# Reshaping a minibinder's interface with an HscB homolog

The target is a homolog of the co-chaperone HscB from Oceanospirillales.

Target sequence: MDITRNYFEFLGLPVGFDIDQAELSSRYRELQKQLHPDRHSHQSDREQRLAVQYTAYLNEALSTLKSPLRRAQYLLSLQGIDTLHDSRVQLDPMFLMEQMELREQVAEAPECSDPEAELERLTALVEDELRSLESGFARAWEAQSLEQAELQVRKMQFMSKLQTEVAALEDRLFED

Starting 68-residue minibinder: MSERERREEREMAMEKFLEKIQRAIEKGKEELVEEYIEMFEEYLGPGDEELYEEFRRRAKNLFEALGQ

This is the structural model for those sequences.
């Protein structure tokens, strides 16, 4: 195990946006078993510290690669593009207007005649848009259009935040 | 797109956001107001500091005028 390798290499996966989720899970479980502390009771302090370090790296690799947004951000970071602190692509006003309209619908959902049905509709709508943006990223990545790939990530960031807000609202209304 | 056109587009976007913020305040949708403010601030980038300050000032004034 070598934590100087990128997450794909650490897990023995090809570098790319499209990944085999079953293979990801299988590789994670295999490496996790090799690192499990209760099977190494006589190891030195150094060996135990390395196992903790490798386990932390393994968990971060899984968390990153299983999320389409975080996977896309990670791929861009391997190309030297920071999508977290430096916004190099400009969102168009039409996208922003669409975002404001969606957020208004979410905020007004509790006042609809059937709030649960409206939130279900909005959840599905947001999921569909995220899938569309993920496909857009995949195409841009394969075409080596890094500016377009970055634009898709920016839009995915907005939609992912909205998805979180919808889930939080659903929890407030129905988790009594 | 030229720098002038980009600035004009951002100023037009600010006016649309402030209009939506005003209406959200009038409806008592405080969480929506916060979301619109965050969205516009994320839309802005390096070099937009004057627009950022103008936006915050105008949004604060709307909240004080209408949130009473």

The site centers on a target helix carrying nonpolar P93, L96, M97 and M100, followed by charged R103, E104, E108 and E111. The preceding loop and a helical stretch from R154 to E165 flank it. Below, residues numbered up to 68 are the binder's, and higher numbers are the target's.

Each candidate is built from, and compared with, the best design so far, called the incumbent. All structures, and all gains, losses and ties, are computed rather than measured.

## 1. Position 17

Replacing F with A at position 17, in the binder's first helix, is computed to be favorable. F17 lies against target L96 and M100, whereas A17 reaches only M100. Binder M39 and F40 now meet L96, suggesting that removing the ring lets the second helix settle closer. K20 gains a salt bridge to target E101, while E31 loses one to R172. This candidate becomes the incumbent.

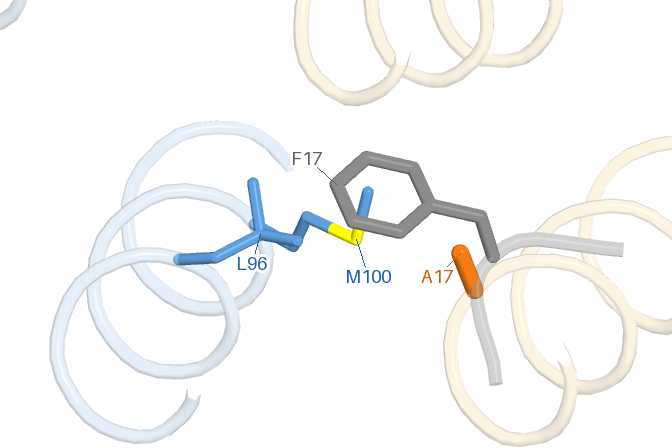
F to A at position 17, with the old side chain gray, the new one orange, and target L96 and M100 blue. In every panel, a dashed line is a polar contact in that particular model; the discussion ignores those that don't recur across predictions.

## 2. Position 20

Predicted affinity increases with K to F at position 20, also in the first helix. K20 touches target M100 and forms salt bridges with E101 and E104. F20 instead covers M97, M100 and E101, while binder R23 takes over the pairing with E104. An aromatic ring plausibly suits these methionines better than a charged side chain does. The replacement is kept.

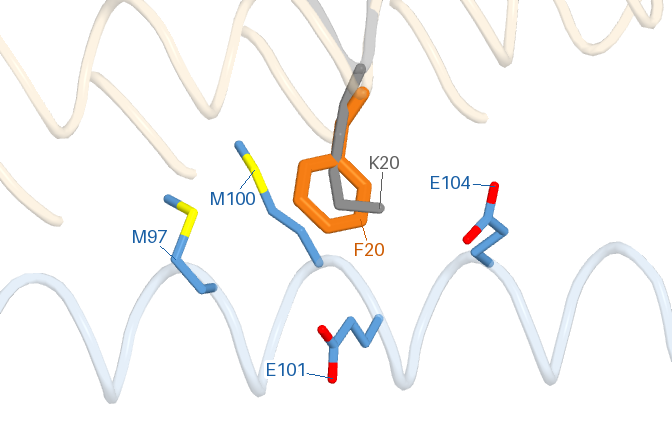
K to F at position 20, beside target M97, M100, E101 and E104.

## 3. Positions 42 and 43

Together, E to R at position 42 and Y to Q at position 43 are predicted to be deleterious. Reversing the charge at 42, in the second helix, removes a salt bridge to target K161. Q43 still touches target P93 and L96 but gives up the tyrosine's packing against L91. New backbone hydrogen bonds to the target loop apparently cannot compensate, although neither replacement can be blamed alone. Both are dropped.

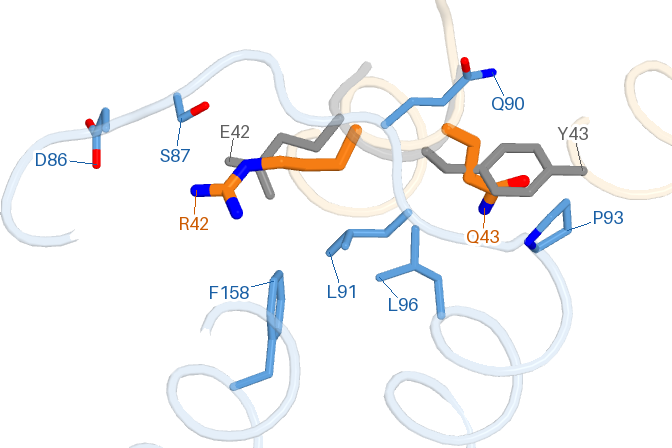
E to R at position 42 and Y to Q at position 43, with the old binder overlaid on the new pose, near target Q90, L91, L96 and F158.

## 4. Positions 16 and 45

With K to I at position 16 and G to L at position 45, the modelled interaction gets stronger. On the first helix, I16 keeps the lysine's contact with target M97 and adds P93. In a binder loop, where glycine has no lasting partner, L45 lies along target S87 through Q90. Binder R6 and E9 also gain hydrogen bonds to Q90. Added nonpolar packing may explain the gain, but the credit belongs to the pair, and both are carried forward.

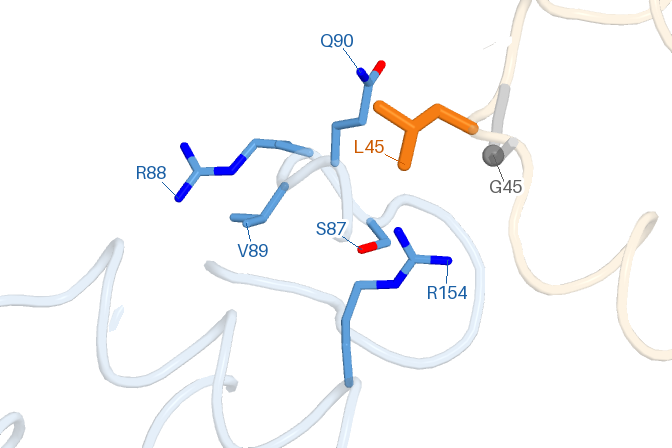
G to L at position 45, with target S87 through Q90 and R154.

## 5. Positions 29 and 39

Combining K to Q at position 29 with M to E at position 39 is predicted to be neutral. Loop residue 29 trades a salt bridge with target E111 for a hydrogen bond to E108. On the second helix, E39 pairs with target R103 but loses the methionine's contacts with L96, Q99 and M100. Gains and losses may cancel, and the incumbent stays.

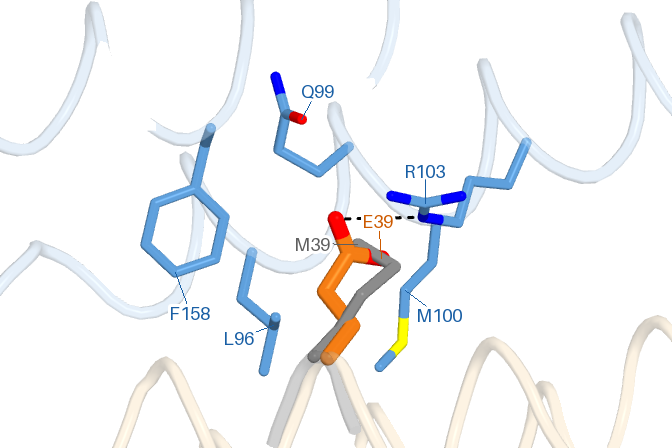
M to E at position 39, among target L96, Q99, M100, R103 and F158.

## 6. Positions 27 and 36

Predicted affinity decreases sharply with K to I at position 27 and Y to K at position 36. In the incumbent, K27 on the first helix pairs with target E104 and E108, while Y36 on the second rests on M100 and hydrogen-bonds to its backbone. The candidate cannot be placed reliably, so its contacts are unknown. Losing either set of interactions could be responsible, and neither replacement is kept.

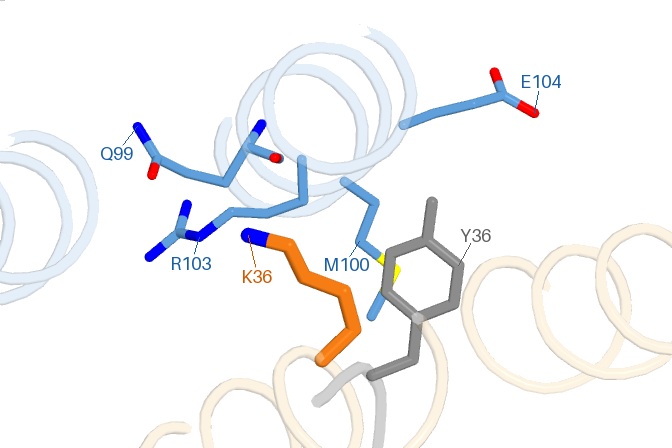
Y to K at position 36, overlaid on the incumbent's pose near target Q99, M100, R103 and E104.

## 7. Position 35

E to I at position 35 is predicted to be tolerated, without a gain. On the second helix, E35 forms a salt bridge with target R103 but also sits near the like-charged E165. I35 only grazes both. Removing an attraction and a repulsion together may balance out, and the incumbent stands.

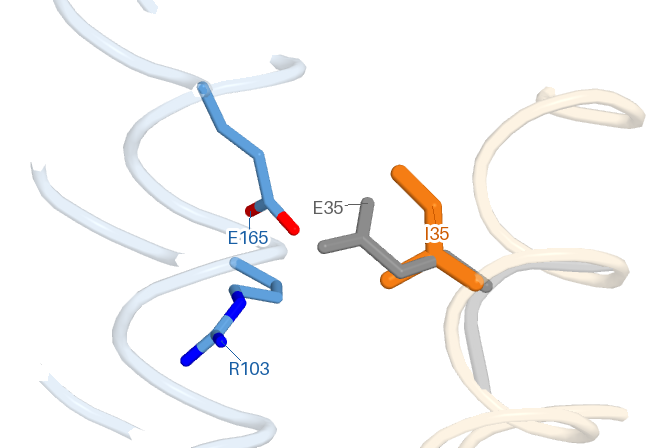
E to I at position 35, with target R103 and E165.

## 8. Positions 35 and 45

The modelled interaction is about as strong with E to R at position 35 and L to I at position 45. R35 pairs with target E165 and sits near the like-charged R103, mirroring the glutamate's compromise. Of the leucine's four loop partners, I45 retains only target R88. Neither replacement is adopted.

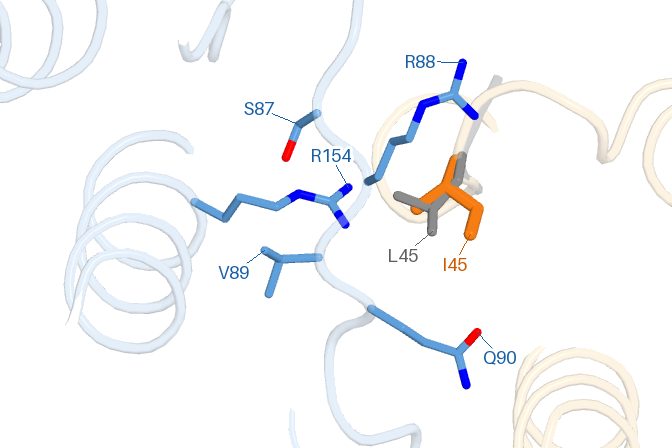
L to I at position 45, beside target S87 through Q90 and R154.

## 9. Position 6

Changing R to Q at position 6, early in the first helix, leaves predicted affinity essentially unchanged. The backbone hydrogen bond with target Q90 survives, while packing against that residue is lost. The arginine side chain therefore seems to add little. The incumbent remains.

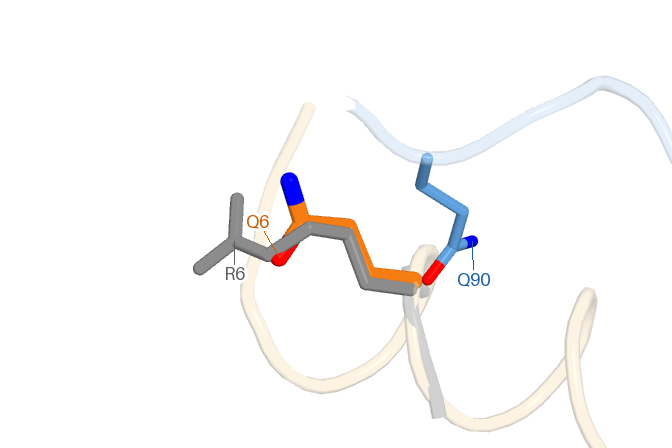
R to Q at position 6, next to target Q90.

## 10. Position 45

L to T at position 45 is computed to be neutral. The smaller, polar threonine merely brushes target S87, V89, Q90 and R154, while binder Y43 gains contact with P93. The leucine's broad contact with the target loop thus appears dispensable, though with nothing gained, L45 stays.

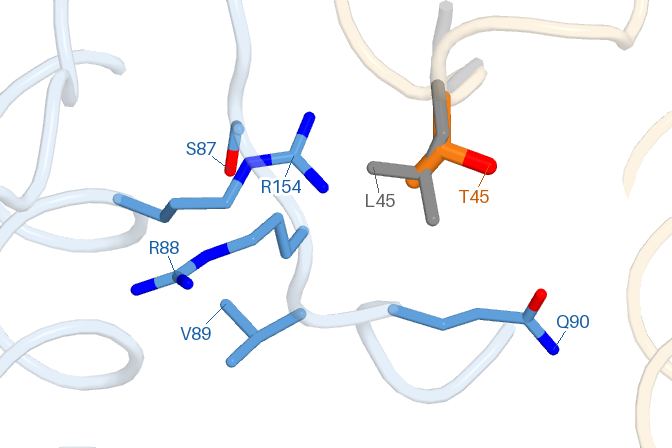
L to T at position 45, alongside target S87 through Q90 and R154.

## 11. Position 35

Predicted affinity holds steady with E to D at position 35. The shorter acid keeps both the salt bridge to target R103 and the proximity to E165. Since acidic, nonpolar and (in a pair of replacements) basic residues fare alike, this position seems to contribute little overall. The incumbent is retained.

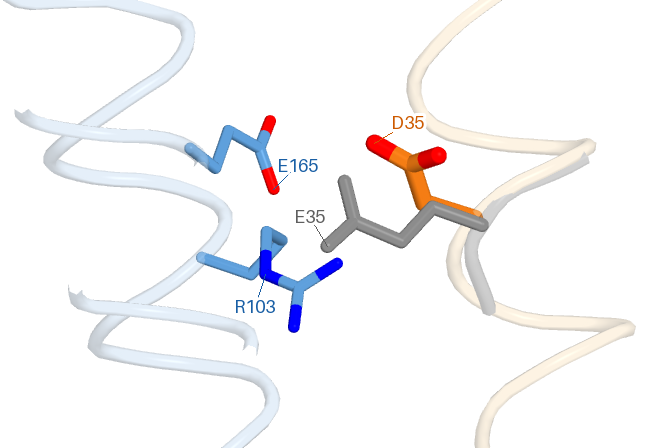
E to D at position 35, near target R103 and E165.

## 12. Position 42

The candidate with E to Q at position 42 is predicted to match the incumbent. Q42 loses the salt bridge to target K161, keeps the backbone hydrogen bond with R154 and gains packing against F158. Either the charge pair matters little or the new packing offsets its loss. E42 stays.

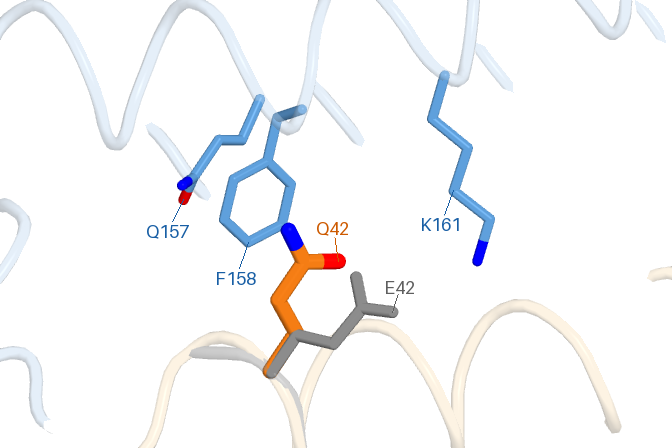
E to Q at position 42, with target Q157, F158 and K161.

## 13. Position 46

P to R at position 46 is predicted to be severely damaging. P46, in a binder loop, rests against target D86. Arginine might seem a natural partner for that acid, yet no dependable bound arrangement emerges. Proline restricts the backbone and may hold this loop in a shape that fits the target. The candidate is discarded.

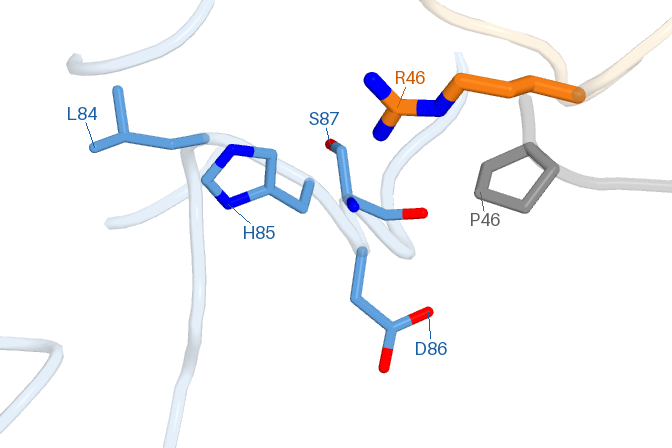
P to R at position 46, superimposed on the incumbent's pose by target L84, H85, D86 and S87.

## 14. Position 29

Replacing K with N at position 29 makes little difference to predicted affinity. The salt bridge to target E111 disappears, N29 scarcely reaches A107, and binder L32 loses contact with E104 and A107. This edge of the interface appears forgiving. The incumbent is unchanged.

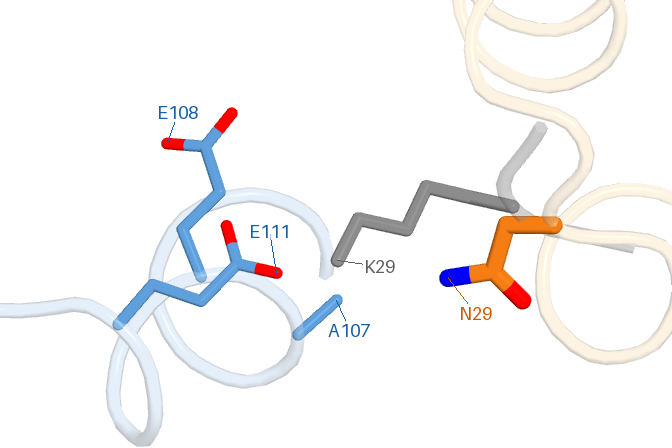
K to N at position 29, near target A107, E108 and E111.

## 15. Position 46

The modelled interaction gets much weaker with P to Y at position 46. Whereas proline sits against target D86, the tyrosine candidate's placement is too uncertain for contacts to explain the result. Two chemically different large residues now fare poorly here, suggesting a need for proline's rigidity or compactness. P46 is kept.

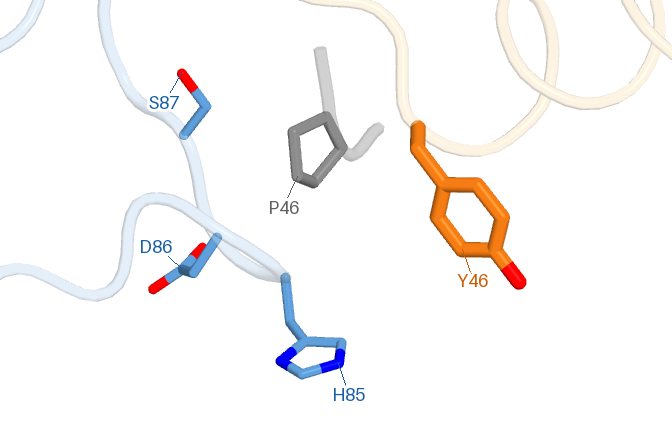
P to Y at position 46, overlaid on the incumbent's pose beside target H85, D86 and S87.

## 16. Position 13

A to Y at position 13 is computed to be strongly unfavorable. On the first helix, A13 touches target P93, and Y13 additionally reaches L96 and M100. However, binder R6 and E9 lose their hydrogen bonds to target Q90. The bulky ring may wedge the start of the helix away from the target, so the replacement is rejected despite its extra contacts.

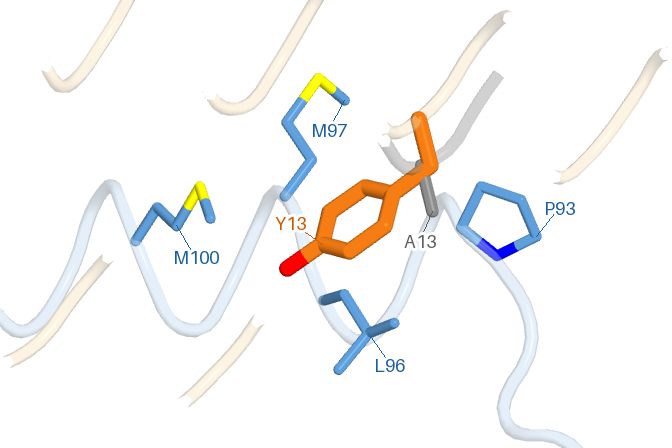
A to Y at position 13, among target P93, L96, M97 and M100.

## What this target wants from a binder

The best design is candidate 4, whose predicted binding is far stronger than the starting design's. It carries K to I at position 16, F to A at position 17, K to F at position 20 and G to L at position 45.

Final sequence: MSERERREEREMAMEIALEFIQRAIEKGKEELVEEYIEMFEEYLLPGDEELYEEFRRRAKNLFEALGQ

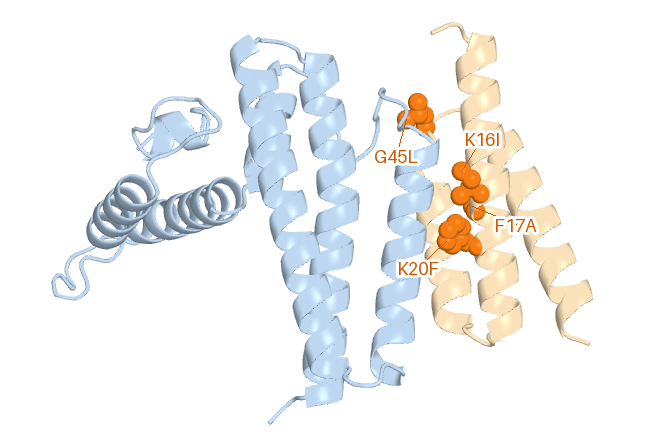
The final complex, with the target pale blue, the binder pale orange, and side chains that differ from the start as orange spheres.

The predictions favor a closely fitted nonpolar face over target P93, L96, M97 and M100. That means small side chains at binder positions 13 and 17 and an aromatic ring at 20. I16 and L45 help as a pair, although 45 also accepts threonine or, alongside another replacement, isoleucine.

Around that face, they favor keeping proline at 46, a positive charge at 27 opposite target E104 and E108, and tyrosines at 36 and 43. The evidence for 27, 36 and 43 comes only from paired replacements. Positions 6, 29, 35 and 42 each tolerate some change, and rearranging salt bridges at 35 or 39 brings no predicted gain in the combinations tried.

The changes to avoid are bulky rings at 13 or 17, large residues in place of P46, removing K27 and Y36 together, and reversing the charge at 42 while giving up Y43.